Mutational analysis of a nanobody designed against a DUF4168 domain-containing protein

A histidine, whose ring can both pack against other side chains and form hydrogen bonds, marked the site studied on the target, a DUF4168 domain-containing protein. The surrounding surface was largely helical and mixed methionines and valines with polar and charged residues. The binder was a nanobody (VHH) of 116 residues. All structures and binding effects described here were computed, and none was measured.

Target sequence: MKKYLLAILFLWVGLNAQEKNDNLIINDLIVLTMPGQMIKSGQIEVSSEQMVRIMEEVQPLMHVNYQAKTNEAFGLEKHVQKLLRQGKSKEDVKAYLDQIAVIKREAIDIKIDAYKAFQAILTPEQWQKYLELSGAKSSQ

Starting nanobody: QVQLQESGGGLVQAGGSLRLSCVASGRISSDNVMVWFRQAPGKERKFVAAIEDSAAIYAESVKGRFTISRDNAKNTVHLQMNSLKPEDTAVYYCHSYNDPRGDFYWGKGTQVTVSS

The two are predicted to dock like this:
């Protein structure tokens, strides 16, 4: 009895546990796949000057600004879940939902800004190489 | 799960020096990038210095004045700050990441105030 119940629970939880923490719909279309790893491995050779610009102009957009927005949206989503569990209606949580939609759109805009900033730092040849490598590794 | 804790901030006169430390509560892979950022009041958080293995890079505003170093045995990264200027006044944040591993950690920051 307990053994079969646990197996059923793990099957459903396991699928959810493998997904990324990013649940913005358009995010799957805007891929900024591991440029740091491609540079470290030598697949894309960048100058020291380009590396400083990446750390100044691209990395903060993703690791500070984007993360702050996604964390803020996640916090509001948890609050909405709490209110719904207390029996609140869609109307009671509407203002929170509208705010979440704005924040998630801002997060998408930041990701696009990071994508364009990274593109602007690279030469056309480096950018084309990045696109080729990203296509081979971004099948998800 | 890993927590980063900065220390070594404080008040110092212009031209002085401070040494910041960042200690991790658990093991951090030696191939994680360790980064210092700073944030002045009302400003965006800005890059200061990064180290991966033994290779270091610096923002232009701190080159020649700041040195980043790492002690993997102690799970510690340091920022030696010399020839400090009032413009260096900020909260200094330690950051560690490794995108393939999914490592993503921020410290809570330490205040550095440089008086003229």
């Amino acid at each position: 009895m307990k053994k079969y119940l646990l197996a059923i629970l793990f099957l459903w939880v396991g699928l959810n546990a493998q997904e990324k923490n990013d649940n913005l719909i358009i995010n799957d279309l805007i891929v900024l796949t591991m440029p740091g790893q491609m540079i470290k491995s030598g697949q894309i050779e960048v100058s020291s000057e380009q590396m400083v610009r990446i750390m100044e102009e691209v990395q903060p957009l993703m690791h500070v600004n984007y993360q702050a927005k996604t964390n803020e949206a996640f916090g509001l989503e948890k609050h909405v879940q709490k209110l719904l569990r207390q029996g609140k209606s869609k109307e009671d949580v509407k203002a929170y939902l509208d705010q979440i939609a704005v924040i998630k759109r801002e997060a998408i805009d930041i990701k696009i800004d990071a994508y364009k900033a990274f593109q602007a730092i690279l030469t056309p040849e480096q950018w084309q190489k990045y696109l080729e490598l990203s296509g081979a590794k971004s099948s998800q | 799960q890993v927590q980063l804790q900065e220390s070594g901030g404080g008040l110092v006169q212009a031209g002085g020096s401070l040494r910041l430390s960042c200690v991790a509560s658990g093991r951090i892979s030696s191939d994680n990038v360790m980064v210092w950022f700073r944030q002045a009041p009302g400003k965006e958080r800005k890059f200061v210095a990064a180290i991966e293995d033994s290779a270091a890079i610096y923002a232009e505003s701190v080159k020649g004045r700041f040195t980043i170093s790492r002690d993997n045995a102690k799970n510690t990264v340091h920022l030696q700050m010399n020839s400090l200027k009032p413009e260096d006044t900020a909260v200094y944040y330690c950051h560690s990441y490794n995108d393939p591993r999914g490592d993503f950690y921020w410290g809570k920051g330490t205040q550095v105030t440089v008086s003229s």

Residues were numbered sequentially along each chain, without an antibody numbering scheme. In the starting model, target His63 was hydrogen-bonded to His95 of the nanobody's third binding loop (CDR3) and flanked by Tyr97, Phe104 and framework Trp106. Elsewhere on the nanobody, Pro100 lay against target Met34 and Gln37, while Glu52 in CDR2 formed a salt bridge with target Lys40. Binder Val35, Phe37, Arg45, Phe47 and Ile57 covered the helical stretch from target Met51 to Val64. A script chose the mutations, and each variant was compared with the parent sequence, meaning the best design up to that point.

1. As a result of D31G and H95Y, predicted affinity fell sharply. In the parent, Asp31 of CDR1 only grazed target Lys40, whereas His95 made its hydrogen bond to target His63. The variant could not be placed reliably on the target. A larger tyrosine may not have fitted where the histidine did, although glycine could also have loosened CDR1.

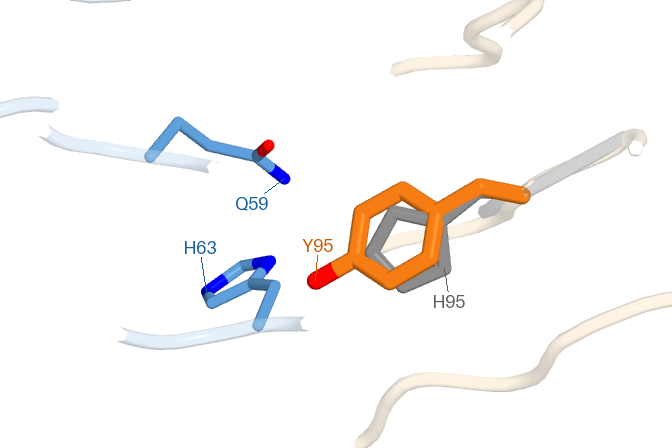
H95Y beside target Gln59 and His63, with the variant laid onto the parent's pose, the old side chain in gray, the new one in orange and target residues in blue. The close-ups each come from a single predicted structure, whose polar contacts are dashed; the text counts only contacts that most of the models share.

2. Binding with E52F and F104E was predicted to worsen greatly. No dependable binding mode emerged. The mutations removed the acid that had paired with target Lys40 and put a charge where Phe104 had rested on target His63 and Gln67. Burying a carboxylate is generally costly, but the separate effects were not resolved.

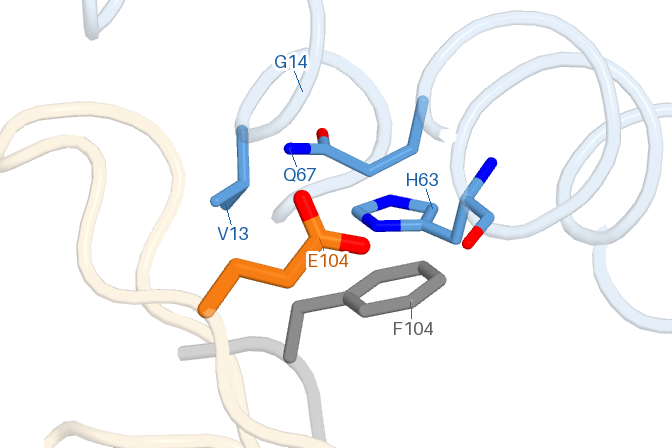
F104E with target Val13, Gly14, His63 and Gln67.

3. The main finding for D99E with P100I was that the pair strengthened the modelled interaction. In CDR3, Asp99 had scarcely reached target His63, whereas Glu99 lay against target Met34, Gly36 and Gln37 and hydrogen-bonded to the backbone of Gly36 and Gln37. Its extra methylene plausibly supplied the necessary reach. Ile100 kept the proline's partners, Met34 and Gln37. As the nanobody shifted, His95 gained packing on target His63 and Ile57 left target Val52. This variant became the parent sequence.

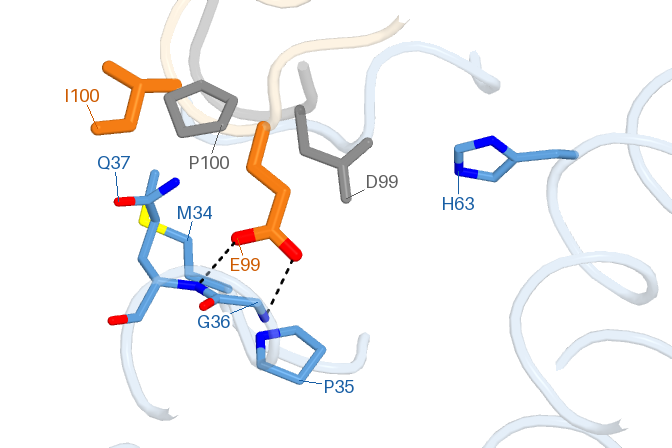
D99E and P100I with target Met34, Pro35, Gly36, Gln37 and His63.

4. The variant carrying Y58F and D103Y appeared, in the predictions, to bind less strongly than the parent sequence. Position 58 in CDR2 only brushed target Val52 with either ring, and position 103 in CDR3 had no lasting contact before or after. The contacts did not explain the loss.

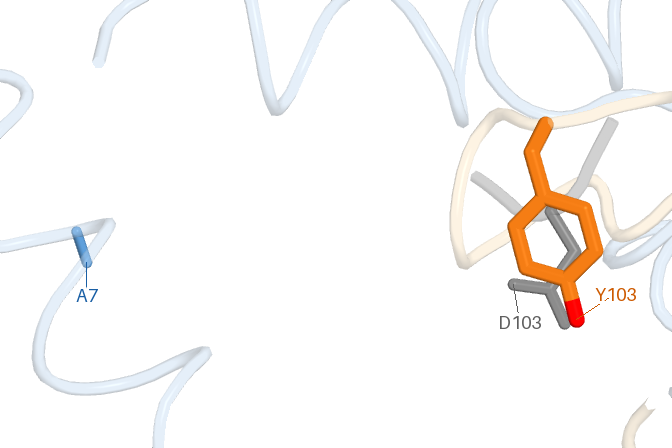
D103Y with target Ala7.

5. The A59Y and G102W variant, set against the parent sequence, was predicted to be a far weaker binder. Ala59 in CDR2 had lightly touched target Val52 and Glu56, and Gly102 in CDR3 had no consistent partner. With both enlarged, no reliable complex was obtained. Crowding at 59 or lost backbone freedom at 102 could have been responsible.

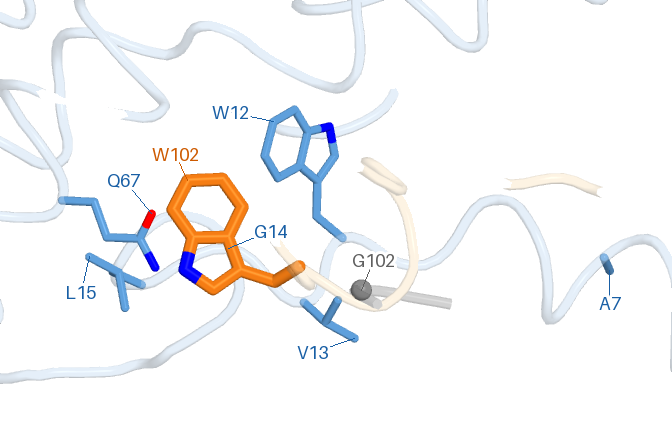
G102W with target Ala7, Trp12, Val13, Gly14, Leu15 and Gln67.

6. As for D103S and F104Y, the nanobody ended up with worse predicted binding. Phe104 had contacted target Ile8, His63 and Gln67, but in the shifted complex Tyr104 retained only Gln67. Ser103 gained merely a glancing contact with target Gln18. The added hydroxyl may have drawn the ring away from His63, though an effect of losing Asp103 was not excluded.

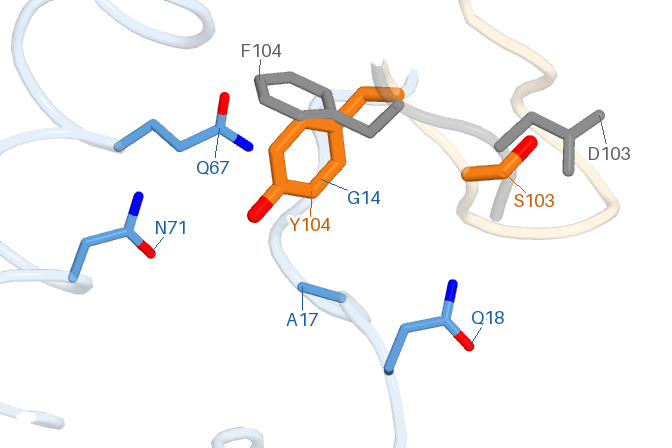
F104Y and D103S with target Gly14, Ala17, Gln18, Gln67 and Asn71, the parent being laid onto the new pose.

7. As a result of E99D and F104L, computed affinity decreased. Asp99 gave up the glutamate's packing and backbone hydrogen bonds and lay against target Trp12 instead, while Leu104 kept only target His63. The nanobody moved, separating Arg45 from target Val64 and Ile57 from target Met55. Insufficient reach at either mutated position was a plausible cause.

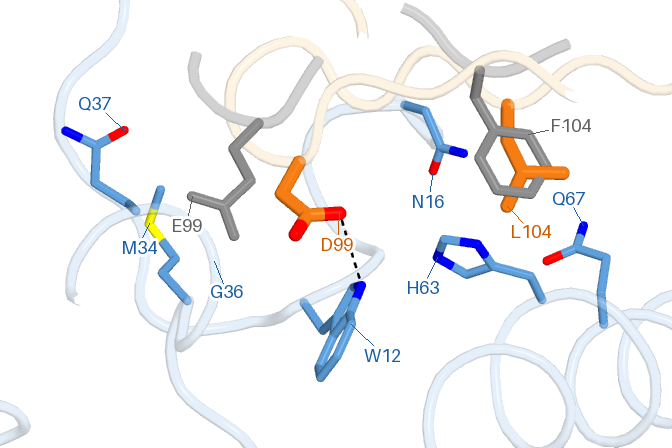
E99D and F104L with target Trp12, Asn16, Met34, Gly36, Gln37, His63 and Gln67.

8. Modelled binding with E52F and E99D worsened. Phe52 still leaned on target Lys40 but could not form the salt bridge. In an altered pose, Asp99 contacted target Met34 and bonded to its backbone, leaving Gly36 and Gln37, and Phe104 lost target Gln67. This again suggested that aspartate was too short to replace glutamate at 99, although it was not tested alone.

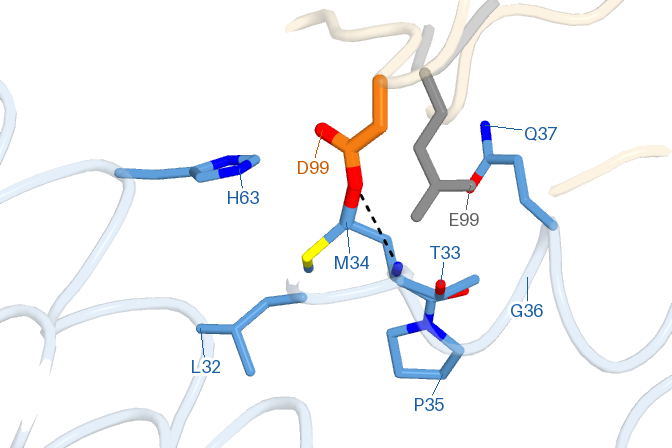
E99D with target Leu32 through Gln37 and His63.

9. The point to note about Y97L with E99T was that the pair weakened the predicted interaction. Tyr97 had spanned target Gln59 and His63, whereas Leu97 reached only His63. Thr99 merely skimmed target Met34, Gln37 and Lys40, without the backbone hydrogen bonds. The repositioned nanobody lost the contact between Ile57 and target Met55, and a new salt bridge from Asp31 to target Lys40 evidently did not compensate.

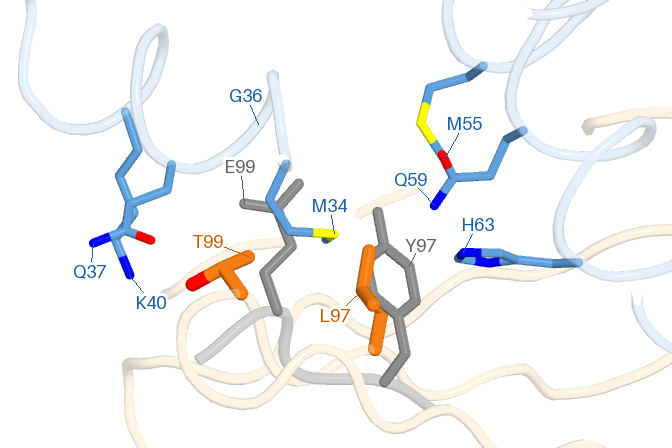
E99T and Y97L with target Met34, Gly36, Gln37, Lys40, Met55, Gln59 and His63.

10. The variant with E52F and F104M seemed, by computation, to bind about as strongly as the parent sequence. Phe52 again touched target Lys40 without a salt bridge, and Met104 retained target His63 and Gln67 but not Ile8. The pose changed, and Trp106 lost its hydrogen bond to the His63 backbone. Barring compensation, E52F was thus tolerable, which pointed towards F104E and E99D as the liabilities in variants 2 and 8. The parent was retained.

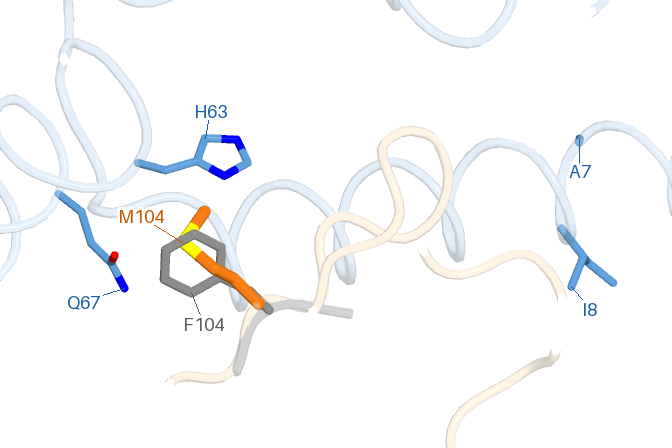
F104M with target Ala7, Ile8, His63 and Gln67.

11. The I57V and F104M variant, set against the parent sequence, was a stronger predicted binder. In CDR2, Val57 added target Val52 to the isoleucine's partners, Met51 and Met55, while Met104 again held His63 and Gln67 without Ile8. The nanobody resettled so that Phe37 met target Val64, Ala59 met target Glu56, and Glu60 formed a backbone hydrogen bond with Glu56. In exchange, Val35 left target Met55, His95 stopped packing against His63, and Trp106 lost its bond to that residue's backbone. The smaller valine may have allowed a closer fit to the helix, perhaps helped by the flexible methionine. Both mutations were carried forward.

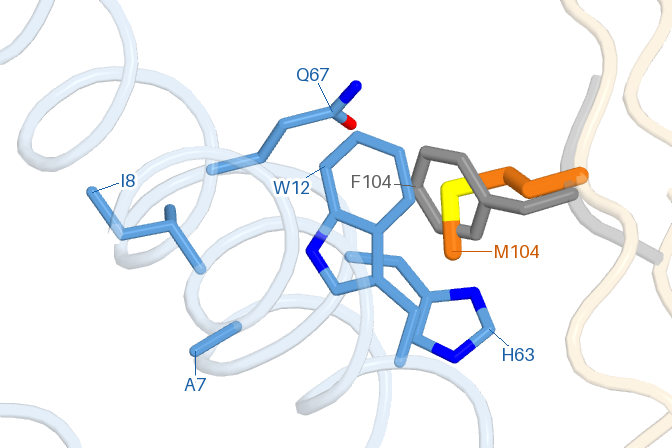
F104M with target Ala7, Ile8, Trp12, His63 and Gln67.

12. As for V57L and M104I, the nanobody was predicted to bind worse. Leu57 lost target Met55, whereas Ile104 kept the methionine's partners. The contacts surrendered by Val35, His95 and Trp106 in variant 11 returned, but Phe37 and Arg45 parted from target Val64, and Ala59 from Glu56. These latter contacts may have mattered more, and the longer leucine may have disturbed them.

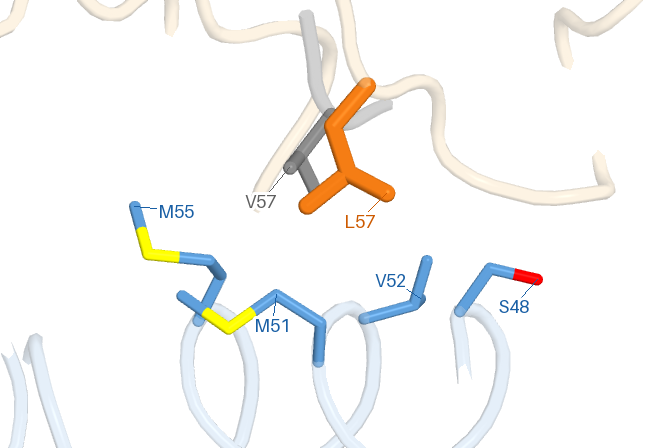
V57L with target Ser48, Met51, Val52 and Met55.

13. As a result of A59Y and G102F, expected affinity dropped steeply. Tyr59 still contacted target Glu56, and Phe102, like the glycine, found no stable partner. The nanobody shifted and regained the same contacts as in variant 12, but Phe37 and Arg45 lost target Val64, and Val57 lost Met55. As in variant 5, aromatic bulk at 59 and 102 seemed poorly accommodated, and neither position could be blamed alone.

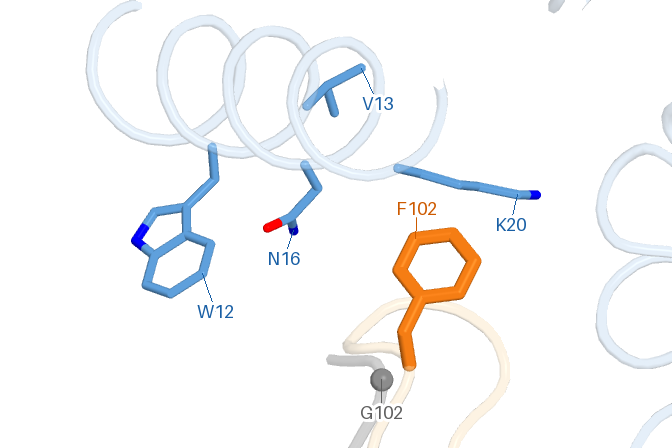
G102F with target Trp12, Val13, Asn16 and Lys20.

14. Predicted binding with E52D and Y58I improved. The shorter Asp52 lost the salt bridge and only grazed target Lys40, while Ile58 remained as marginal to target Val52 as the tyrosine had been. These contacts did not account for the gain, which might have arisen within CDR2 itself. The variant became the new parent sequence.

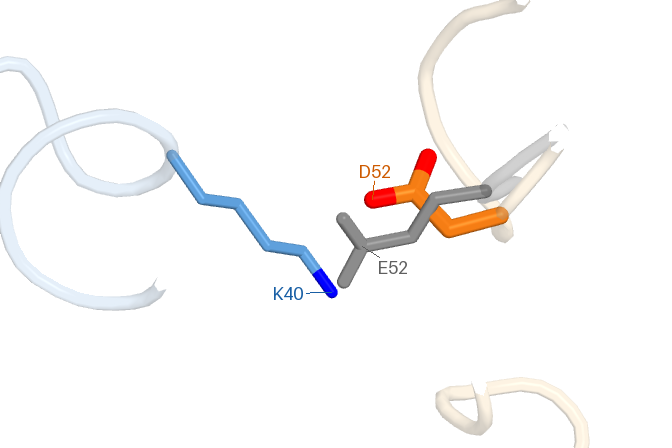
E52D with target Lys40.

15. The finding for A55K with R101K was that the pair left the modelled interaction essentially unchanged. Neither position 55 in CDR2 nor position 101 in CDR3 engaged the target consistently, before or after mutation, which probably explained the tolerance. These mutations were not kept.

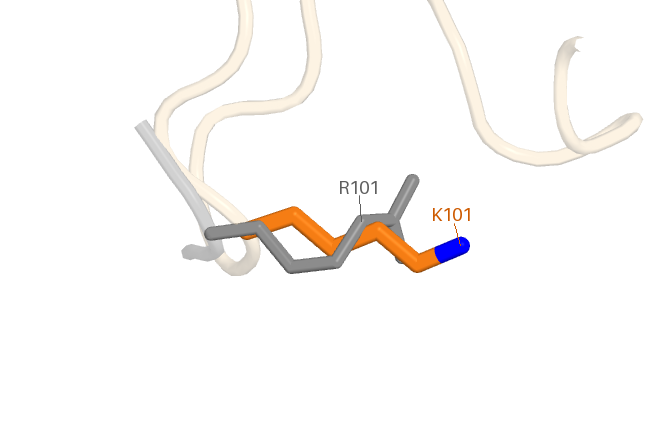
R101K, with no target residue near enough to be drawn.

The best design overall was variant 14, which carried E52D, I57V, Y58I, D99E, P100I and F104M and was predicted to bind far better than the starting nanobody, with a confidently modelled interface.

Final sequence: QVQLQESGGGLVQAGGSLRLSCVASGRISSDNVMVWFRQAPGKERKFVAAIDDSAAVIAESVKGRFTISRDNAKNTVHLQMNSLKPEDTAVYYCHSYNEIRGDMYWGKGTQVTVSS

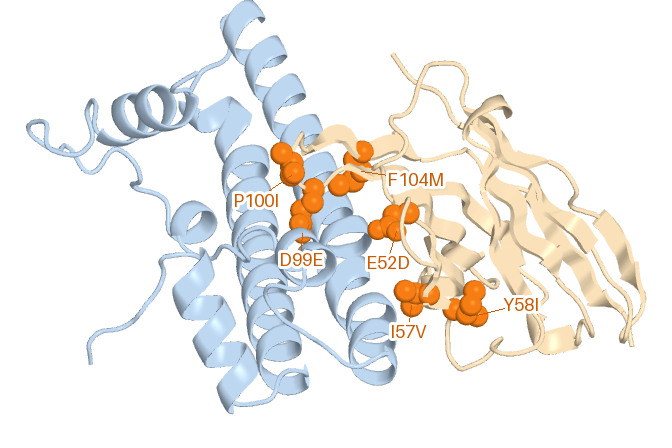
The whole final complex, with the target in pale blue, the nanobody in pale orange and side chains that differ from the start as orange spheres.

Because mutations always came in pairs, the preferences of single positions remained inferences. Around target His63, the predictions favored a hydrogen-bonding histidine at binder position 95, tyrosine at 97, and a nonpolar side chain at 104, such as methionine, that also reached target Gln67. At target Met34 to Gln37, they favored glutamate at 99, long enough to bond to the backbone of Gly36 and Gln37, beside a nonpolar residue at 100. Along the helix, they favored a compact valine at 57 against target Met51, Val52 and Met55, with binder Phe47, Ala59 and Glu60 meeting target Glu56, and binder Phe37, Arg45 and Trp106 covering target Val64. A salt bridge from position 52 appeared dispensable, and in the final model binder Asp53 paired with target Lys40. The predictions disfavored combinations that shortened residue 99, placed glutamate or tyrosine at 104, put leucine at 57, or introduced large aromatic residues at 59, 95, 102 or 103.